Side-chain changes in a nanobody modelled against a Sneathiella tetratricopeptide repeat protein

The target is a tetratricopeptide repeat protein from Sneathiella, or possibly one domain of it: MKYFVYLFLLMMPFGLLGNAQANDFHEGVRILDSGDSIGALTYFKRCAGDGETRCQVAYASFLERGEGVAQDYSKALELYQKAAESGDATAQLNLGAFFENGYGVEADLKEAVIWYSLAARQGRDWALARKDMLITQLGSEDLLFIDKRLADYK

The starting nanobody, numbered sequentially like the target, is: QVKLQESGGGLVQPGESLTLSCAVSVRIDGNYILGWYRQAPGKQREMVASINPFGNTLYLDSVKGRFTVSRDNTKNTVKLQMNSLKPEDTAIYYCNAEDLLSPSGKQYWGQGTQVTVSS

Computed backbone of the complex, before any changes:
């Protein structure tokens, strides 16, 4: 991967790199830390709709637990999937948990191991430990499938 | 800022039980992986037990079957039931929360509570 110089894609008026979207995520976190989860949801839902990955993760977490919005595992899965494919380690960890537990999708331990492994590559130690535990339940054919899928990711 | 405060440590004999409790200053329903780490003198800190929002748990192999992690979302607490304690369990035990809204997985730590299992 070529080195990404972050500093000046932020000058576009724009998508995930704009100051307004970063401001919305940080404002949502500030409001959440103050104890107002419903107020925070408003910000996360808005910036998730604008395509901001961290907001997609935050909004998905509200959907999965049904706080301030009707619980919707399928939509939460969709948002986690999109964020996970963009490289968000929290989304990869949570997507792994959705596949492990069958939320919004039929349970699939191979998919769970794949997404936990990607999160583990980004230093999420809980995902590493969970992946290692699940691998003991899989046969060689499943492990070959996982290895092939992980080779598609750098 | 999430604050974690442990309680329930102490001195016990081998084979006895202790319950550690951790009070969390923010709501814990759905946003955190919660758990317990320990550090013995001269050793690296190691994960002992943890629980995610879905109820999936992890345990250190040497404590599996003896220790149980649980959470009470109404009291904003996480507990570690420690049964059949051994001298090897002697350590400072730390409560930990990993923030699932953080892209980098920001972690919060308590001050620690001493558990000593004597002979």
């Amino acid at each position: 991967m070529k080195y990404f110089v972050y500093l000046f894609l932020l000058m576009m008026p724009f998508g995930l790199l704009g100051n307004a979207q970063a401001n919305d995520f940080h404002e949502g976190v500030r409001i959440l830390d103050s104890g107002d989860s419903i107020g925070a949801l408003t910000y996360f839902k808005r910036c998730a709709g604008d395509g901001e990955t961290r907001c997609q993760v935050a909004y998905a977490s509200f959907l999965e637990r049904g706080e301030g919005v009707a619980q919707d595992y399928s939509k939460a899965l969709e948002l986690y999937q999109k964020a996970a494919e963009s490289g968000d380690a929290t989304a990869q960890l949570n997507l792994g948990a959705f596949f492990e537990n069958g939320y919004g999708v039929e349970a699939d331990l191979k998919e769970a191991v794949i997404w936990y492994s990607l999160a583990a590559r980004q230093g999420r130690d809980w995902a590493l430990a969970r992946k290692d535990m699940l691998i003991t339940q899989l046969g060689s054919e499943d492990l070959l499938f996982i290895d092939k899928r992980l080779a598609d990711y750098k | 800022q999430v604050k974690l405060q442990e309680s329930g440590g102490g001195l016990v004999q081998p084979g006895e039980s202790l319950t550690l409790s951790c009070a969390v200053s923010v709501r814990i329903d759905g946003n955190y992986i919660l758990g317990w780490y320990r550090q013995a003198p001269g050793k690296q800190r190691e994960m002992v037990a943890s629980i995610n929002p879905f109820g999936n748990t992890l345990y250190l192999d040497s404590v599996k079957g003896r220790f149980t992690v649980s959470r009470d979302n109404t009291k904003n607490t996480v507990k570690l039931q420690m049964n059949s304690l051994k001298p090897e369990d002697t350590a400072i035990y730390y409560c930990n929360a990993e923030d699932l809204l953080s892209p980098s997985g920001k972690q919060y730590w308590g001050q620690g509570t001493q558990v000593t299992v004597s002979s």

Nothing was measured in a laboratory; every structure and outcome is a computed prediction.

Round 1 puts isoleucine in place of Ser50 in the binder's CDR2. One would expect this variant to bind far more weakly than the starting design, which remains the current lead. Ser50 hydrogen-bonds to target Trp126, whereas the variant cannot be placed reliably on the target. Isoleucine has no hydroxyl and is bulkier, so it probably both forfeits the bond and crowds the site.

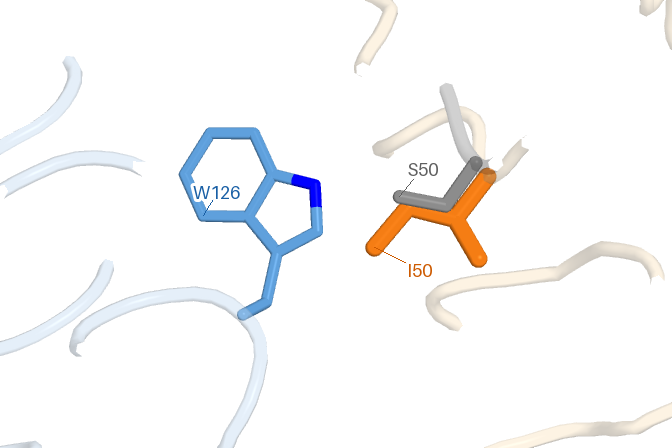
Isoleucine in place of Ser50 near target Trp126, with the old side chain gray, the new one orange and target residues blue, as in all close-ups. Dashes in these pictures mark polar contacts in a single prediction; the text counts only contacts that most of the models share.

Round 2 tries arginine in place of Phe54 in CDR2. Predicted affinity rises, and the variant becomes the current lead. The phenylalanine rests against target Glu64, Ala97, Phe98 and Tyr103. Arginine still touches Ala97 and Tyr103, and adds a salt bridge to Glu64 and a hydrogen bond to target Asn94. Giving that carboxylate a positive partner is the likely benefit.

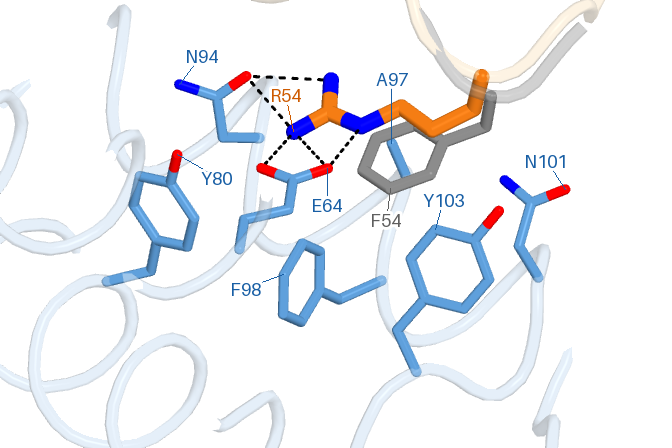
Arginine in place of Phe54, with target Glu64, Asn94, Ala97, Phe98 and Tyr103.

In round 3, swapping in arginine in place of Pro53 in CDR2 is predicted to weaken binding, and the change is dropped. The proline makes no lasting contact. The new arginine pairs with target Glu64 but also lies against the like-charged target Arg65, while binder Pro103 loses contact with target Arg54. With the binder's own Arg54 next door, positive charge may be too concentrated here.

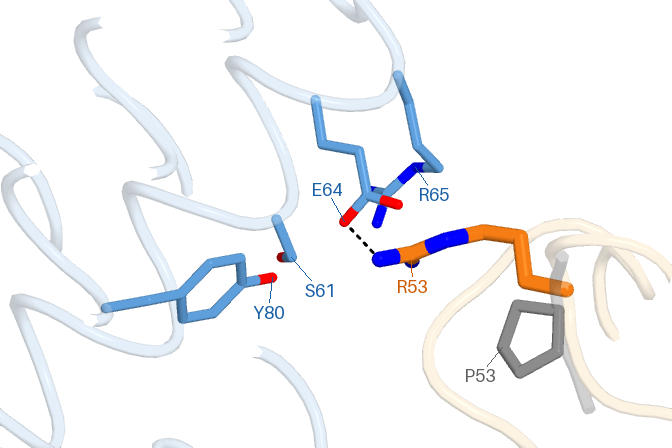
Arginine in place of Pro53, with target Ser61, Glu64, Arg65 and Tyr80.

Round 4, with leucine in place of binder Arg54, is a predicted setback, so the arginine stays. Leucine covers the same target residues as the original phenylalanine but cannot bridge to Glu64 or hydrogen-bond to Asn94. A few contacts gained elsewhere apparently fail to make up for these polar interactions.

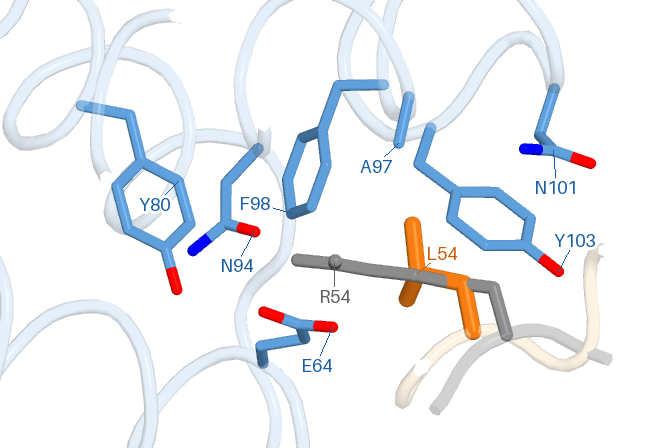
Leucine in place of binder Arg54, with target Glu64, Asn94, Ala97, Phe98 and Tyr103.

Round 5 combines asparagine in place of Asp29 in CDR1 with three CDR2 changes: arginine in place of Pro53, phenylalanine in place of Arg54 and serine in place of Asn56. One would expect tighter binding, and all four enter the current lead. Arg53 takes over the bonds to target Glu64 and Asn94, while Phe54 lies against target Ala97, Phe98, Asn101 and Tyr103. Asn29 removes a negative charge near target Glu67. Ser56 gives up a hydrogen bond to Asn101 and only grazes the target. No single change can be credited, but the contrast with round 3 suggests that Arg53 works better without a second arginine beside it.

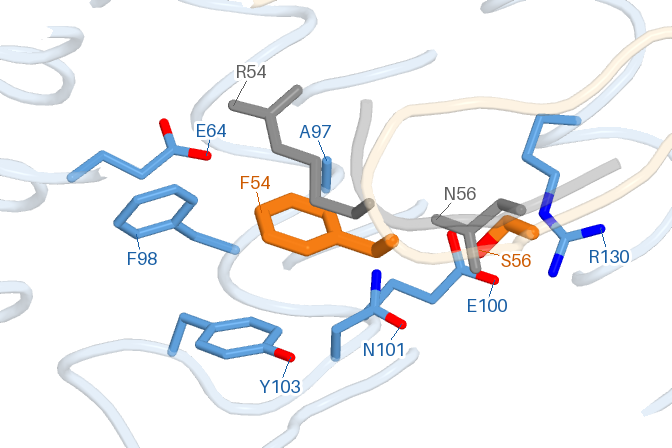
Phenylalanine in place of binder Arg54 and serine in place of Asn56, with target Glu64, Ala97, Phe98, Asn101, Tyr103 and Arg130.

Round 6 tests serine in place of Gly30 in CDR1. Predicted affinity is about level, and the glycine is kept. Serine turns a glancing contact with target Arg65 into a closer one, but so small an addition seems to count for little.

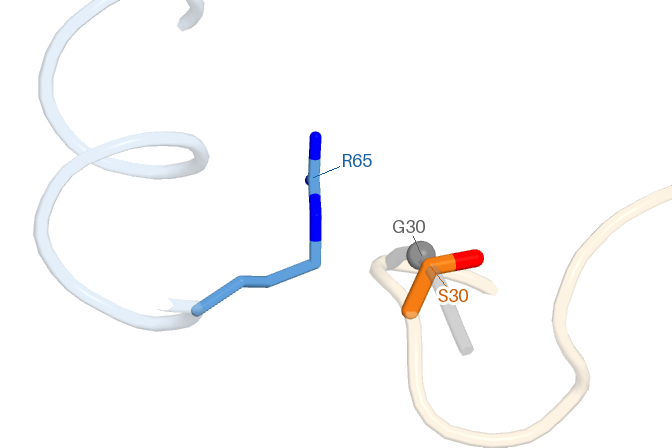
Serine in place of Gly30, beside target Arg65.

In round 7, arginine in place of Asp99 in CDR3 should leave predicted binding about the same, and it is not adopted. The aspartate only brushes target Arg124, whereas arginine forms a salt bridge with target Asp33. The contacts do not explain why this brings no gain.

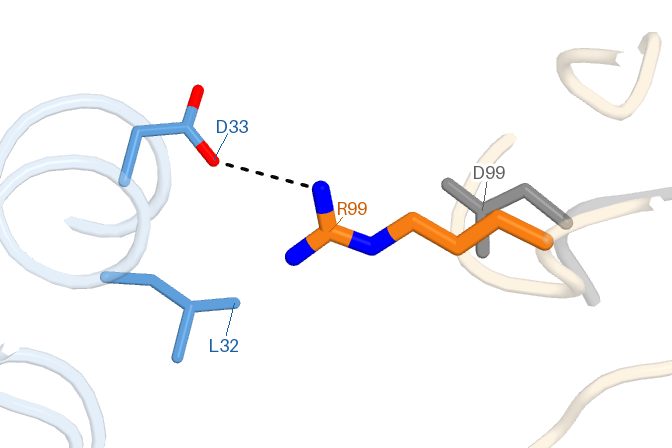
Arginine in place of Asp99, with target Leu32 and Asp33.

Round 8 brings methionine in place of Asn29, lysine in place of Arg53, leucine in place of Phe54 and threonine in place of Ser56. The set is a predicted setback and is discarded. Met29 has no stable contact. Lys53 preserves the bonds to target Glu64 and Asn94 and adds one to Tyr80, but Leu54 no longer reaches target Phe98 or Asn101. Thr56 settles against target Trp126 and Arg130, while binder Thr57 loses its backbone hydrogen bond to Arg130. These losses may be responsible, though none is isolated.

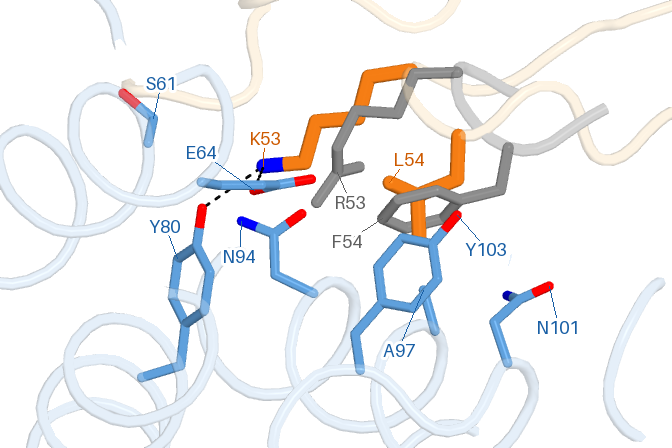
Leucine in place of Phe54 and lysine in place of Arg53, with target Glu64, Tyr80, Asn94, Ala97, Asn101 and Tyr103.

Round 9 introduces glutamate in place of Leu100 in CDR3. One would expect weaker binding than for the current lead, which keeps its leucine. Leu100 sits against target Leu93 and makes a backbone hydrogen bond to target Asn94. Glutamate only skims Thr90, Leu93 and Arg124 of the target, and binder Ile33 also loses Leu93. A charge probably suits this nonpolar spot poorly.

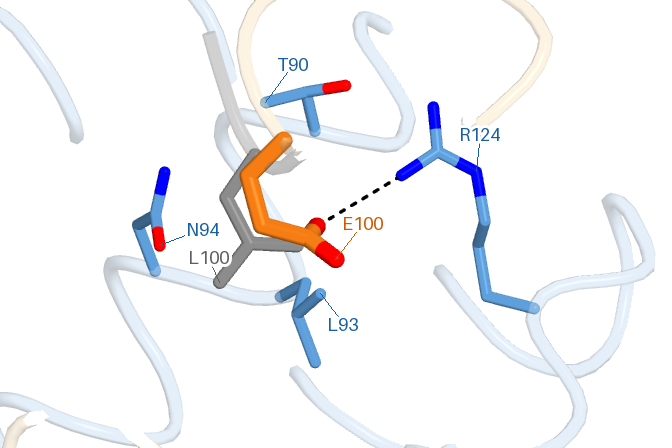
Glutamate in place of Leu100, with target Thr90, Leu93, Asn94 and Arg124.

Round 10 alters CDR2 with threonine in place of Ser50, leucine in place of Asn52, isoleucine in place of Arg53 and tyrosine in place of Leu58. Predicted affinity falls steeply, and none is retained. In the current lead, Ser50, Asn52 and Leu58 all meet target Trp126, and Arg53 holds target Glu64. The variant has no dependable binding position. Disturbing both areas together is a plausible cause, but the blame cannot be divided.

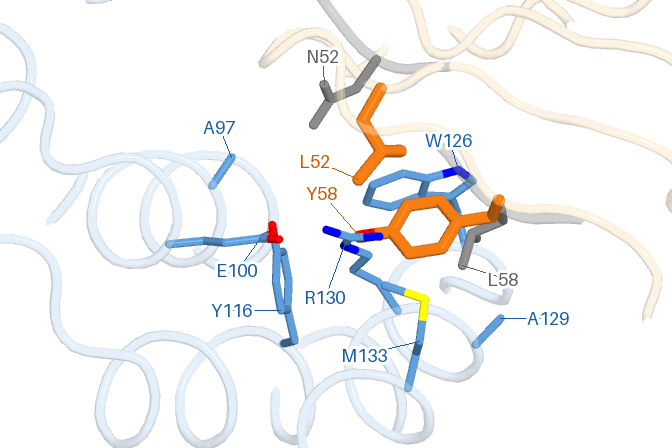
Tyrosine in place of Leu58 and leucine in place of Asn52, laid onto the earlier design's pose, with target Trp126, Ala129, Arg130 and Met133.

In round 11, swapping in glycine in place of Leu34 in CDR1 is predicted to strengthen binding, giving a new current lead. Neither residue makes a lasting target contact. Elsewhere, binder Ile28 comes to rest on target Phe62 and Arg65, binder Pro103 gains a backbone hydrogen bond to target Arg124, and binder Asn31 loses its bond to Arg65. The effect appears indirect, perhaps because glycine lets the loops settle differently.

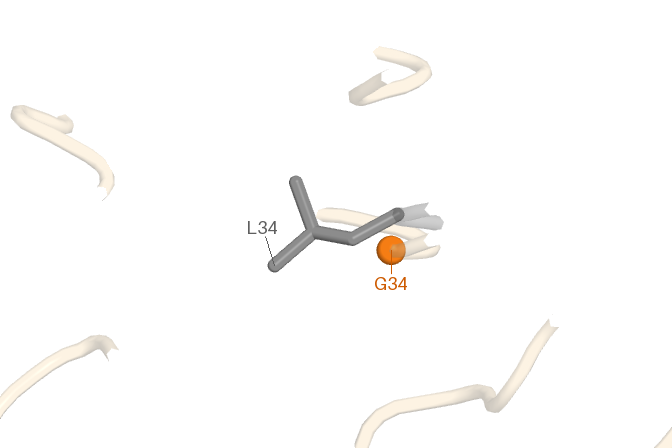
Glycine in place of Leu34, with no target residue near enough to be drawn.

Round 12 has leucine in place of Asn52, leucine in place of Phe54, glutamate in place of Ser56 and, in CDR3, tyrosine in place of Leu101. This is a large predicted setback, and the current lead stands. Leu52 adds target Leu93 to its Trp126 contact, and Tyr101 extends beyond target Ala58 to Leu32, Phe62 and Arg65. However, Leu54 loses target Ala97 and Asn101, Glu56 trades target Glu100 and Arg130 for Asn101 and Trp126, and binder Ile28 leaves Phe62 and Arg65. The tyrosine may displace Ile28, although its part cannot be separated from the others.

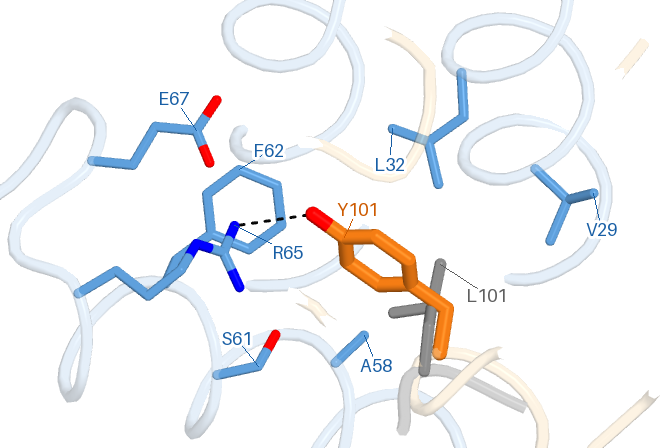
Tyrosine in place of Leu101, with target Leu32, Ala58, Phe62 and Arg65.

Round 13 places valine in place of Asn31, glycine in place of Arg53 and, in CDR3, lysine in place of Ser104 and leucine in place of Gly105. One would expect far weaker binding, and the set is dropped. The binder adopts a different pose, in which the new residues touch the target faintly or not at all. Of the old residues only Arg53 is firmly engaged, making the loss of its bonds to target Glu64 and Asn94 a likely but unproven cause.

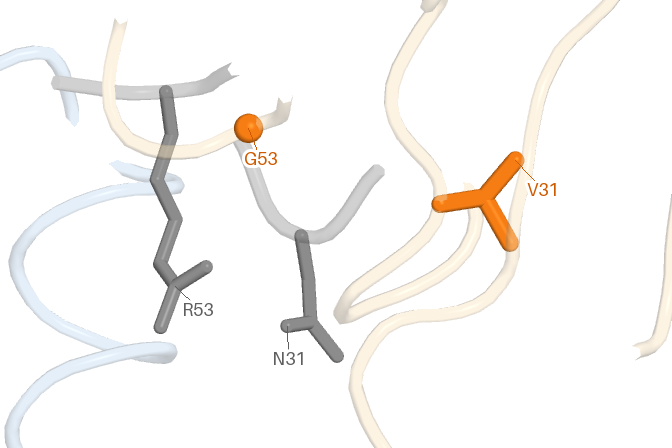
Glycine in place of Arg53 and valine in place of Asn31, with the old binder laid onto the new pose and no target residue near enough to be drawn.

Round 14 tries histidine in place of Arg53. Predicted affinity drops sharply, so arginine remains. Histidine still hydrogen-bonds to target Glu64 and Asn94, but the salt bridge and close packing with Glu64 disappear, as do binder Ile28's contacts with target Phe62 and Arg65. Histidine is shorter and mostly uncharged at neutral pH, which suggests that charge and reach matter beyond hydrogen bonding alone.

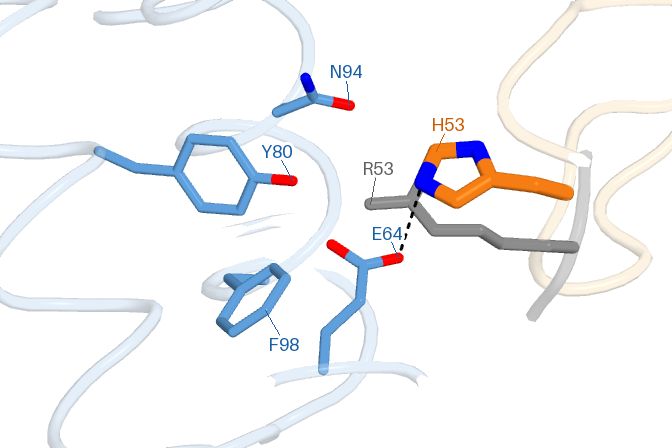
Histidine in place of Arg53, with target Glu64, Tyr80, Asn94 and Phe98.

In round 15, methionine in place of Phe54 should give about equal predicted binding, and phenylalanine is kept. Methionine covers the same target residues, Ala97, Phe98, Asn101 and Tyr103, although binder Ile28 slips off target Arg65. A flexible nonpolar chain apparently serves as well as a ring here.

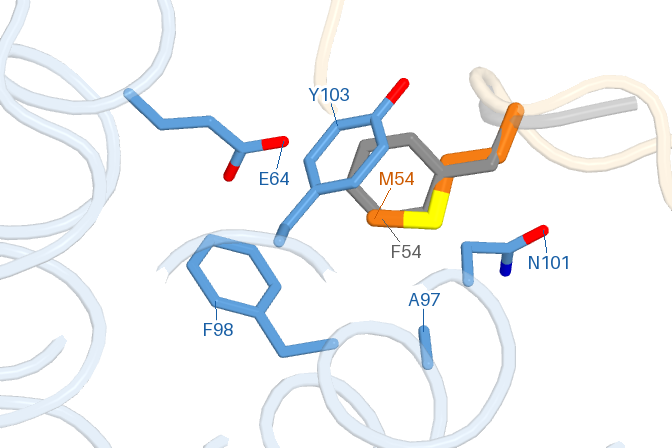
Methionine in place of Phe54, with target Glu64, Ala97, Phe98, Asn101 and Tyr103.

The best design is that of round 11, which carries Asn29, Gly34, Arg53 and Ser56, has a confidently modelled interface and is predicted to bind far better than the start: QVKLQESGGGLVQPGESLTLSCAVSVRINGNYIGGWYRQAPGKQREMVASINRFGSTLYLDSVKGRFTVSRDNTKNTVKLQMNSLKPEDTAIYYCNAEDLLSPSGKQYWGQGTQVTVSS

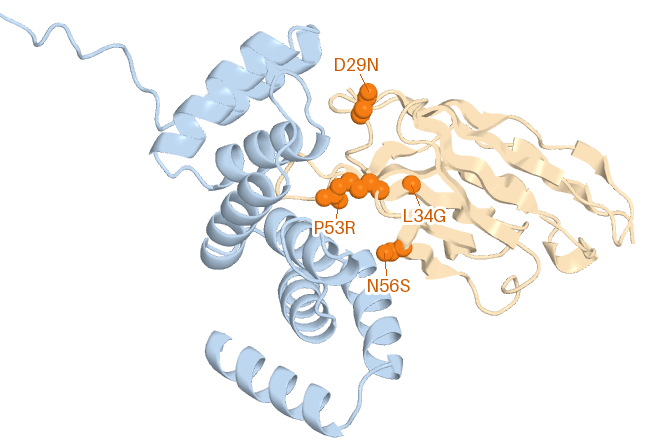
The final complex, with the target pale blue, the binder pale orange and side chains that differ from the start as orange spheres.

Against this target, the predictions favor an interface centred on CDR2. One long, positive side chain should meet target Glu64 and Asn94, preferably arginine at binder position 53, with phenylalanine or methionine at 54 covering the patch around target Phe98 and Tyr103. They favor the small hydroxyl of binder Ser50 at target Trp126, which binder Ile33, Asn52 and Leu58 also surround, and nonpolar leucine at binder position 100 near target Leu93. Glycine is preferred to leucine at binder position 34, apparently for indirect reasons. Binder Arg27 and Glu98 add modelled salt bridges to target Asp33 and Arg124, though neither is tested. The predictions argue against isoleucine at binder position 50, histidine at 53, arginines at both 53 and 54, and glutamate at 100, and they give little reward for extra contacts from positions 30 and 99.